The surface that this nanobody covers centres on the end of a helix, where a leucine and a glutamate lie side by side and the backbone is open to hydrogen bonding. It belongs to a homeodomain-like domain-containing protein from Pseudomonadota.

Target sequence: MKISLGDKDKNTLQRWLKSRAVGPKQKLRAKIILMTAEGRPTEELMSLLNVSNPTLNLWRKRYLECGITGLVKGKTRTPGIPPLPQDKIQEILTLTMTG

Starting nanobody: QVQLVESGGGLVQAGGSLRLSCAASGRTDSLNAIGWFRQAPGKEREIVGAIYLNAGYTYYADSVRGRVTISRDYAQNTVYLQMNSLKPEDTAVYYCAAMGKDSGPGIKNPDRYDYWGQGTQVTVSS

Folding the sequences together gives this model.
């Protein structure tokens, strides 16, 4: 079953993937969000993207809080805030993007 | 459409507490998140905290960390902001805002919120 992003954000992230002006780290973040929105299991994303679980959770959480701007270089979170459990982050993104 | 009505503002002594309410009406099933923002005189509007309605995930700004709690009455379509240990710098107009499902995530970003209440004044005296 496909899960879609809001049209604005989906188009922006897809444009990043095709742009020669967007660096590989920013493209990786776009892939994390787009594939998360597709509902893929976290372990599949870790394997396909060659990233750790903390890296996935970091960028998913930044997107939930800041939207697209959280995926571009910017401020880090305040130290000491406990990370969300991975299953909760996935649940939030799925509910937010599918309606 | 969606209407939001804030209530519960007022004058309170430093160290005191207030509970703000945001009653949502209309097509509330189209909403993704409810946020509380505030604007003090001469300052930009800033987030206080917000909740994703389906998942229950809450965010709180660092300036209010540990002093506020967002809760929800599902039956009444009402979101509350409980504020404790209030300080004079908490003095502001407090706004409830709602994000539609089509806006996508980004609960800290006021541009993601499609509906805004009229605001309620909170004044904290020393």
């Amino acid at each position: 079953m496909k899960i879609s992003l809001g049209d604005k954000d989906k188009n922006t992230l897809q444009r990043w993937l095709k742009s020669r002006a967007v660096g590989p780290k920013q493209k990786l973040r776009a892939k994390i969000i787009l594939m998360t929105a597709e509902g893929r299991p976290t372990e599949e994303l870790m394997s396909l993207l060659n990233v750790s679980n903390p890296t996935l959770n970091l960028w998913r959480k930044r997107y939930l809080e800041c939207g697209i701007t959280g995926l571009v270089k910017g401020k880090t979170r305040t130290p000491g805030i406990p990370p969300l459990p991975q299953d909760k982050i996935q649940e939030i993104l799925t509910l937010t993007m599918t309606g | 459409q969606v209407q939001l009505v804030e209530s519960g503002g007022g004058l309170v002594q430093a160290g005191g507490s207030l509970r703000l309410s945001c009653a949502a009406s209309g097509r509330t099933d189209s909403l993704n998140a409810i946020g509380w923002f505030r604007q003090a005189p001469g300052k930009e509007r800033e987030i206080v905290g917000a909740i994703y309605l389906n998942a229950g995930y809450t965010y709180y700004a660092d300036s209010v960390r540990g002093r506020v709690t967002i809760s929800r009455d599902y039956a009444q379509n009402t979101v509350y902001l409980q504020m404790n240990s209030l300080k004079p710098e908490d003095t502001a107009v407090y706004y409830c805002a709602a994000m539609g499902k089509d806006s996508g995530p980004g609960i800290k970003n006021p541009d993601r919120y499609d509906y805004w209440g009229q605001g309620t004044q909170v004044t904290v005296s020393s």

All structures and outcomes here are computed, with each effect judged by the score of a predicted interface and nothing measured at the bench. Residues are numbered sequentially along each chain, not by an antibody scheme.

In the starting model, the binder's CDR3 residues G106, I107 and K108 form backbone hydrogen bonds with target L64 and E65, and its R112 makes a salt bridge with target D9. CDR2 brings Y52, Y57 and Y59 to the same helix and also reaches a target stretch from L84 to T96. Each mutant is made from and compared with the working design, the best so far, which at first is the starting nanobody.

## Mutant 1: A55K+Y57A

The CDR2 pair A55K+Y57A gives a poorer predicted binder. Binder A55 originally hydrogen-bonds through its backbone to target K88, while Y57 bonds to target K61 and E65 and lies against L84 and I92. The mutant cannot be placed reliably on the target. Losing the tyrosine is a plausible cause, but the new lysine may also contribute.

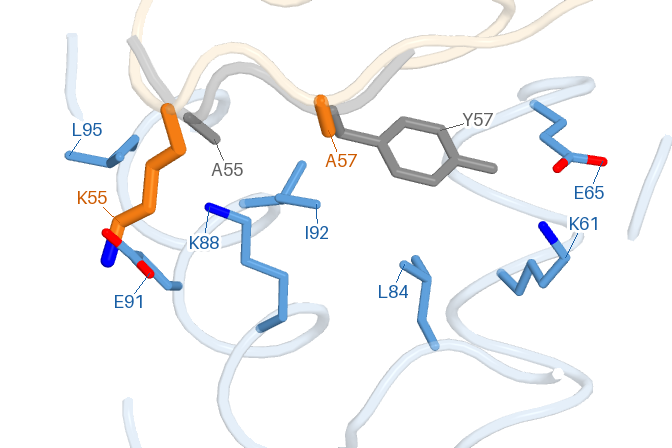
A55K+Y57A is overlaid on the earlier complex near target K61, E65, K88 and I92, with old side chains gray, new ones orange and target residues blue. Each close-up shows one of several predicted models, with close polar atoms joined by dashes; the text follows the consensus of the predictions, so the two can differ.

## Mutant 2: G104P

With G104P in CDR3, predicted binding is essentially unchanged. Either residue only grazes target D9. The binder shifts, so that its Y57 settles against target K61, while P105 leaves target L64 and R112 loses its salt bridge. The working design keeps glycine.

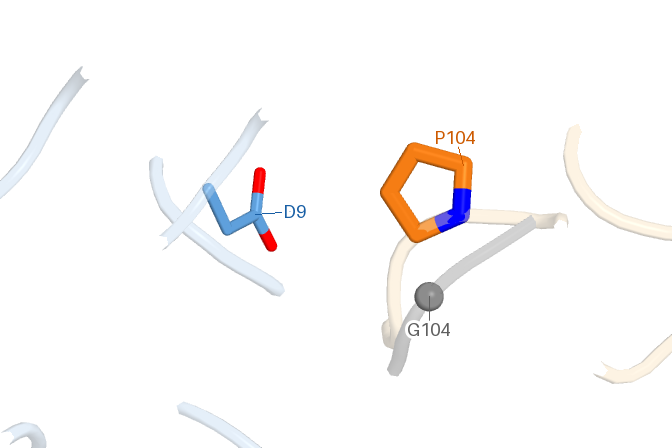
G104P is shown beside target D9, with the old binder superimposed on the new placement.

## Mutant 3: Y52R

Predicted affinity is far lower after Y52R in CDR2. The tyrosine hydrogen-bonds to the backbone of target L64 and rests against L64, I92 and T96, whereas arginine yields no dependable model of the complex. A long, charged side chain probably suits these largely nonpolar surroundings badly.

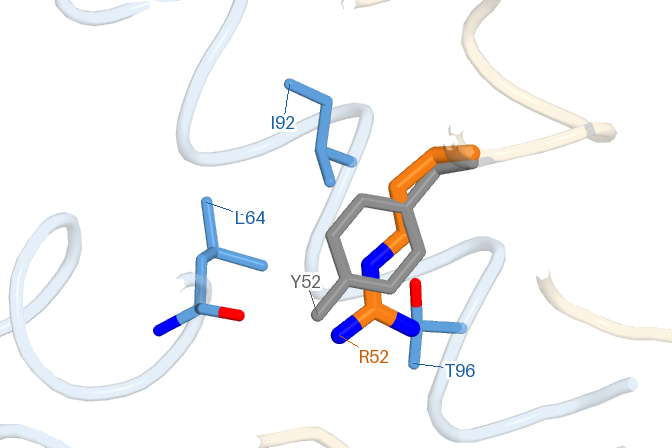
Y52R is overlaid on the earlier complex beside target L64, I92 and T96.

## Mutant 4: Y52L

Y52L scores about level with the working design and is not adopted. In a shifted complex, leucine keeps the contact with target L64 but gives up the hydrogen bond, along with I92 and T96. Neither the ring nor its hydroxyl appears essential.

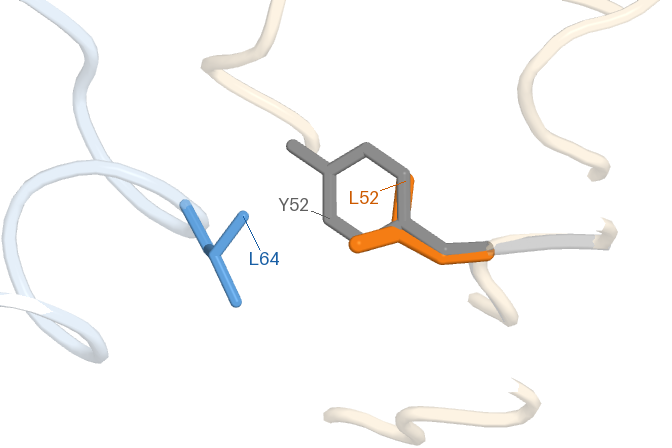
Y52L appears next to target L64, with the old binder fitted to the new placement.

## Mutant 5: Y52G

Y52G is inferior by the score. No side chain remains to meet target L64, and the binder's position becomes uncertain. Glycine may also make CDR2 too flexible, so the cost need not come from lost contact alone.

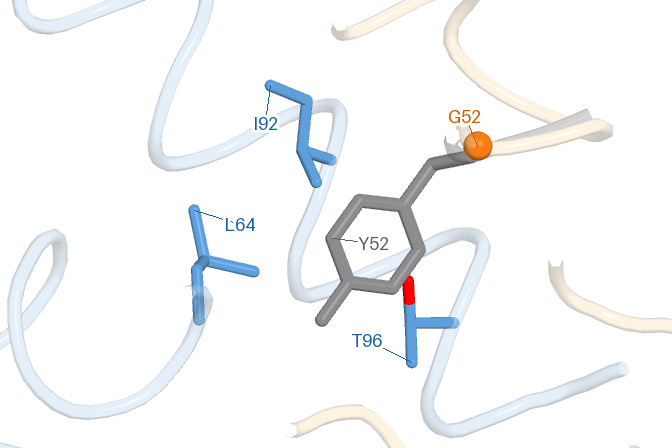
Y52G is superimposed on the earlier complex near target L64, I92 and T96.

## Mutant 6: Y52V+G106L

Y52V+G106L leaves predicted affinity much the same. Valine still touches target L64, and L106 keeps the backbone bond to that residue while reaching target C66. The binder moves and gains contacts with target M1, K61 and L64, but loses its backbone bonds to E65 and its salt bridge to D9. These effects may cancel, and neither change is kept.

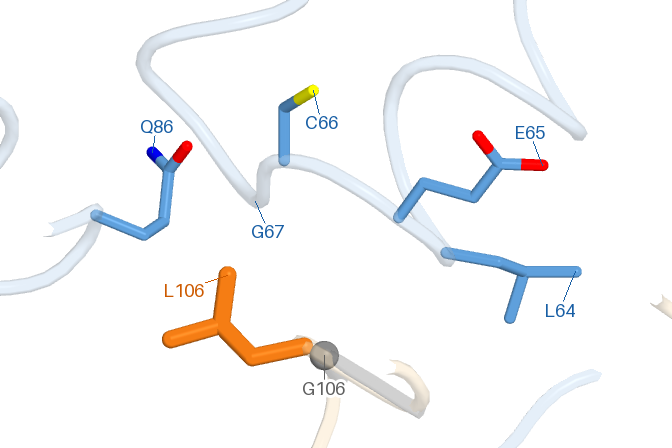
G106L is shown near target L64, E65 and C66, with the old binder aligned to the new placement.

## Mutant 7: G106H+K108Y

Predicted binding is weaker with G106H+K108Y. Both original residues bond to the target backbone, at L64 and E65 respectively, and K108 also lies along target E65 and C66. No trustworthy arrangement emerges for the mutant. Bulky rings may disturb this close backbone pairing, though neither change is tested alone.

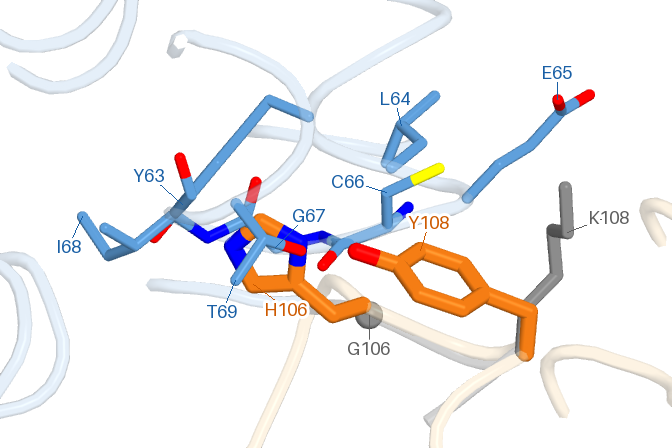
G106H+K108Y is overlaid on the earlier complex along target Y63 to T69.

## Mutant 8: G100R+D102S

G100R+D102S produces a better predicted binder, which becomes the working design. In CDR3, position 100 has no consistent target contact before or after, and position 102 only brushes target G6. The binder shifts, but these contacts do not explain the gain. Loop shape or the more positive charge could matter, and the credit cannot be divided.

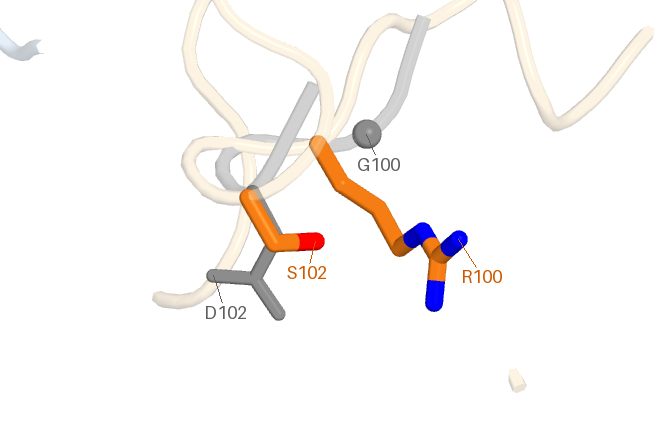
G100R+D102S is shown with no target residue near enough to draw.

## Mutant 9: N54D

N54D in CDR2 is superior by the score and is carried forward. Binder N54, which touches target L95 in the starting model, now has no lasting contact, and neither does aspartate. Elsewhere, binder K101 comes to rest on target S4, so the benefit may be indirect.

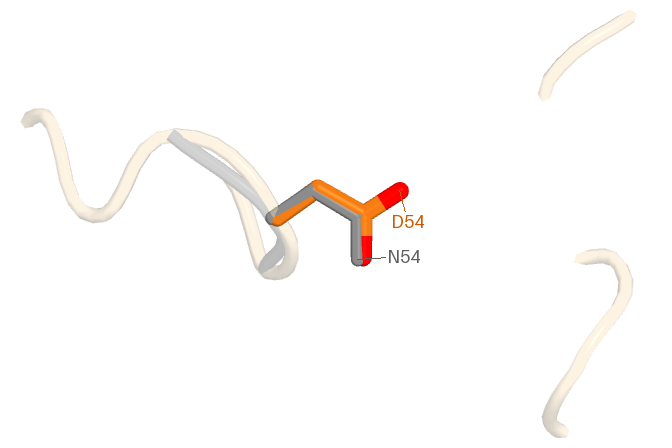
N54D is shown with the old binder fitted to the new placement and no target residue within drawing range.

## Mutant 10: D54Y

D54Y makes no appreciable difference to predicted binding, so aspartate stays. The tyrosine merely skims target K2. Since a neutral ring does about as well, negative charge alone is unlikely to explain the preceding gain.

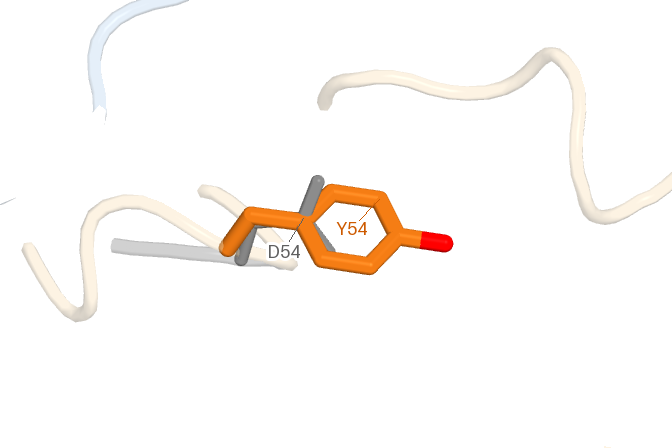
D54Y appears without target residues, none being close enough to draw.

## Mutant 11: G104W+P105G

The CDR3 pair G104W+P105G lowers predicted affinity. Tryptophan replaces glycine's glancing contacts with packing against target I3, S4 and L64, and its backbone bonds to Y63, as does that of binder G106. However, proline's packing against target S4, L5 and Y63 disappears, and binder K101 leaves S4 as the complex shifts. New contacts from a large side chain do not guarantee a net gain.

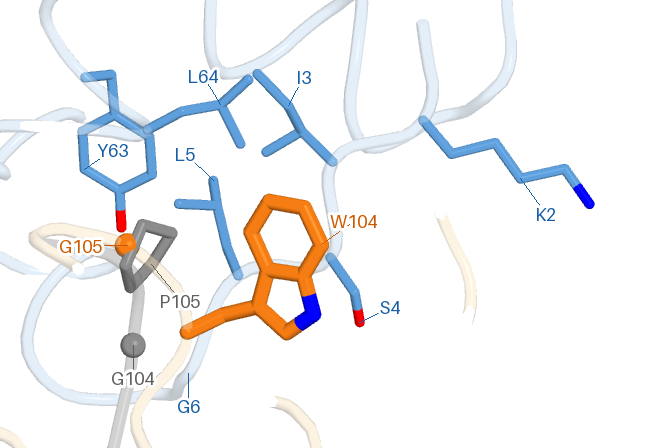
G104W+P105G is shown among target I3, S4, L5, Y63 and L64.

## Mutant 12: Y52S

Predicted affinity holds roughly steady with Y52S, which is not retained. Serine loses the tyrosine's hydrogen bond and hardly reaches target L64. Binder A55 now leans on L64, and D54 bonds to target S4 while P105 loses its packing there. Neighbours in CDR2 seem able to compensate for a small side chain.

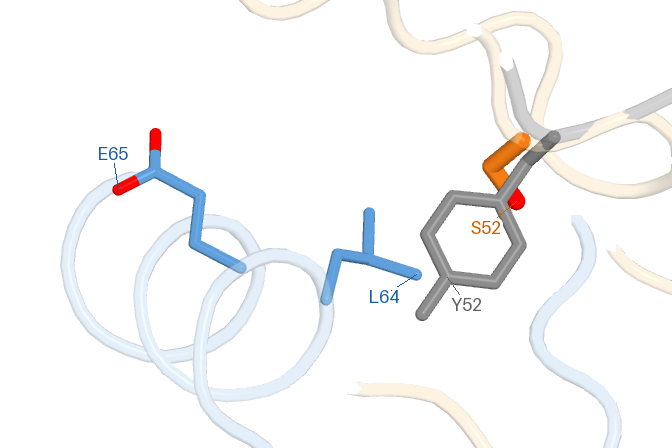
Y52S is shown beside target L64 and E65.

## Mutant 13: Y57S+G104S

Y57S+G104S makes a far poorer predicted binder. In the working design, Y57 covers target L64 and E65 and hydrogen-bonds to E65, while G104 lightly touches target S4, L5, G6 and D9. The mutant finds no convincing placement. As in mutant 1, removal of Y57 is the natural suspect, but a second change again prevents a firm conclusion.

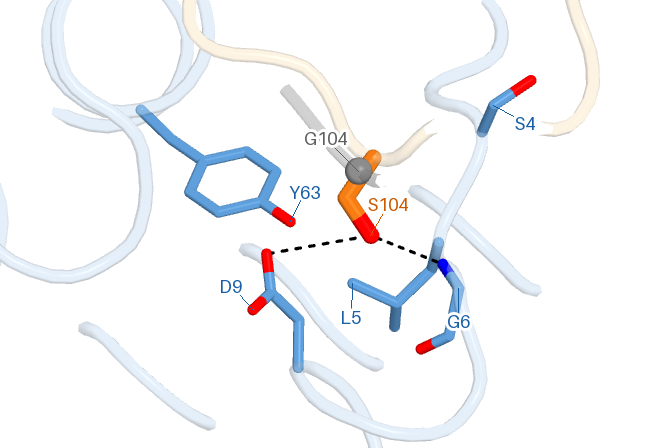
G104S is shown near target S4, L5, G6, D9 and Y63.

## Mutant 14: A55S+P105Y

A55S+P105Y weakens predicted binding. Binder position 55 loses its faint touch on target K2. Tyrosine at 105 meets target I3, S4, Y63 and L64 and bonds to the S4 backbone, but lacks proline's contact with L5, and binder K101 leaves S4. The ring may be too bulky to fit without the observed shift of the model, although the serine could share the blame.

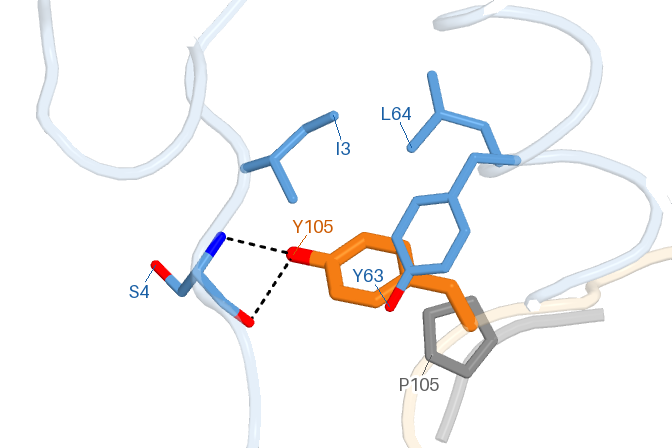
P105Y appears among target I3, S4, Y63 and L64, with the old binder superimposed on the new placement.

## Mutant 15: Y52F+G104P

By the score, Y52F+G104P is inferior. Phenylalanine stays against target L64 but cannot make the hydroxyl's bond, and P104 retains only a light touch on target D9. In the rearranged complex, binder G106 and I107 lose their backbone bonds to L64. This loss may outweigh new contacts with target E65 and G67, but it cannot be assigned to either change.

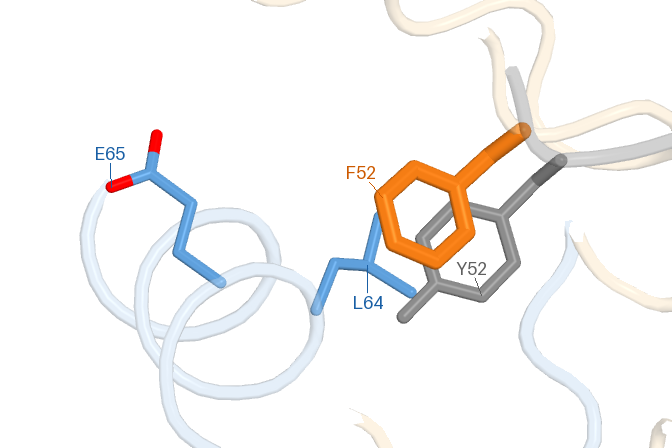
Y52F is shown next to target L64 and E65.

## Mutant 16: P105G

Predicted binding is stronger with P105G alone, and the change joins the working design. Proline's packing against target S4, L5 and Y63 gives way to hydrogen bonds from the backbone of binder G105 and G106 to Y63. Unlike proline, glycine has an amide hydrogen and broad conformational freedom, which may permit this pairing. The result also points to G104W as the liability in mutant 11.

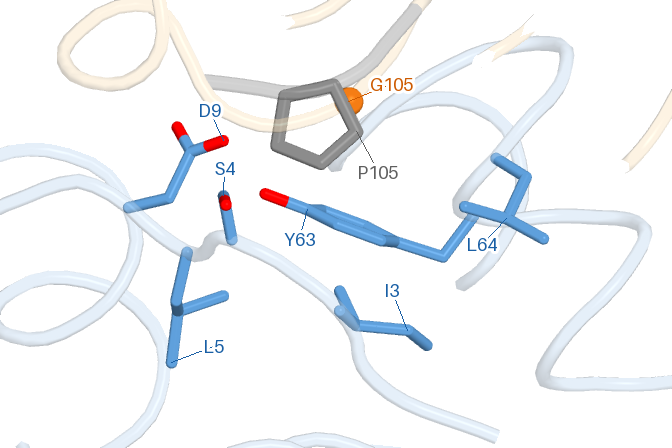
P105G is shown among target S4, L5, Y63 and L64.

## Mutant 17: Y52V+G105L

Y52V+G105L has higher predicted affinity, and both changes are kept. Valine maintains contact with target L64 without tyrosine's hydrogen bond. Leucine preserves the backbone bond to target Y63 and adds a nonpolar side chain against I3, Y63 and L64. Binder G106 loses its bond to Y63, but N32 in CDR1 and G104 gain bonds to the backbone of target S4 and L5, respectively. Leucine plausibly combines packing with backbone bonding, though its effect is not separated from valine's.

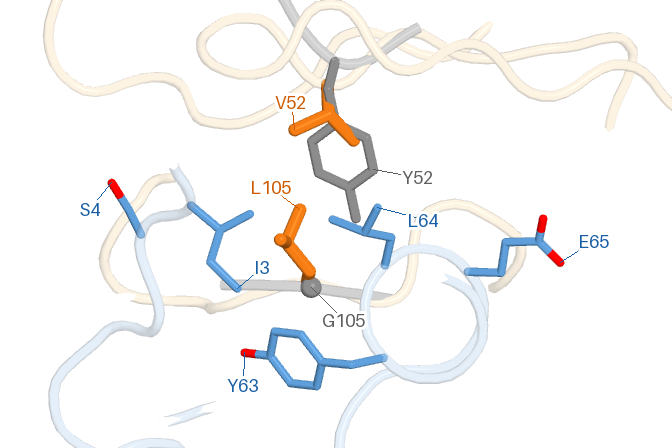
Y52V+G105L is shown with target I3, S4, Y63, L64 and E65.

## Mutant 18: A55D

After A55D in CDR2, predicted binding is much weaker. Alanine and aspartate both make only marginal contact with target M1 and K2, so the contacts leave the drop unexplained. Placing another negative charge beside binder D54 is one possible cost.

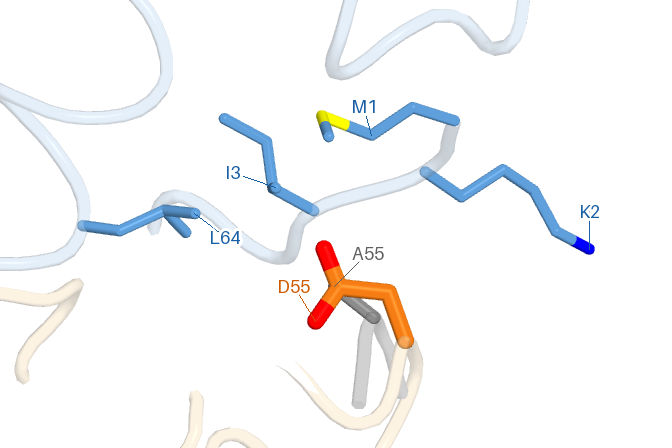
A55D appears near target M1, K2, I3 and L64, with the old binder aligned to the new placement.

## The final design

The best design is mutant 17, which carries Y52V+N54D+G100R+D102S+P105L relative to the start. It is a far better predicted binder than the starting nanobody, and its interface is modelled with confidence.

Final sequence: QVQLVESGGGLVQAGGSLRLSCAASGRTDSLNAIGWFRQAPGKEREIVGAIVLDAGYTYYADSVRGRVTISRDYAQNTVYLQMNSLKPEDTAVYYCAAMRKSSGLGIKNPDRYDYWGQGTQVTVSS

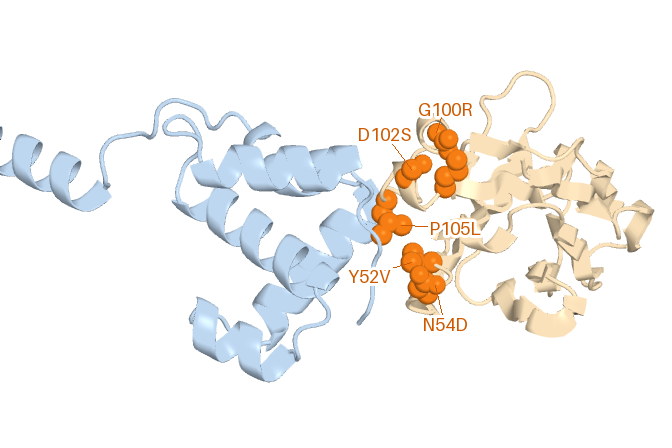
The whole final complex is shown with the target pale blue, the binder pale orange and the side chains that differ from the start as orange spheres.

## What the target asks of a binder

The predictions favor a binder that spans the target's helix end, Y63 to E65, and its N-terminal segment, I3 to D9. CDR3 backbone carries much of this interface: positions 105 to 108 bond to the helix end, while K101 and G104 bond to target G6 and L5. Binder N32 adds a hydrogen bond to target S4, and R112 offers a positive charge to target D9.

Among the binder's side chains, the favored pattern keeps tyrosines at 57 and 59 against target E65 and places leucine at 105, where it offers both nonpolar contact and a free backbone amide. Position 52 accepts varied uncharged side chains, with valine in the best design. D54 and the pair R100 and S102 help for reasons their own contacts do not reveal.

The predictions argue most directly against arginine or glycine at 52, aspartate at 55 and tryptophan at 104. With less certainty, because the changes come in pairs, they also discourage removing Y57 or crowding aromatic rings into positions 105, 106 and 108.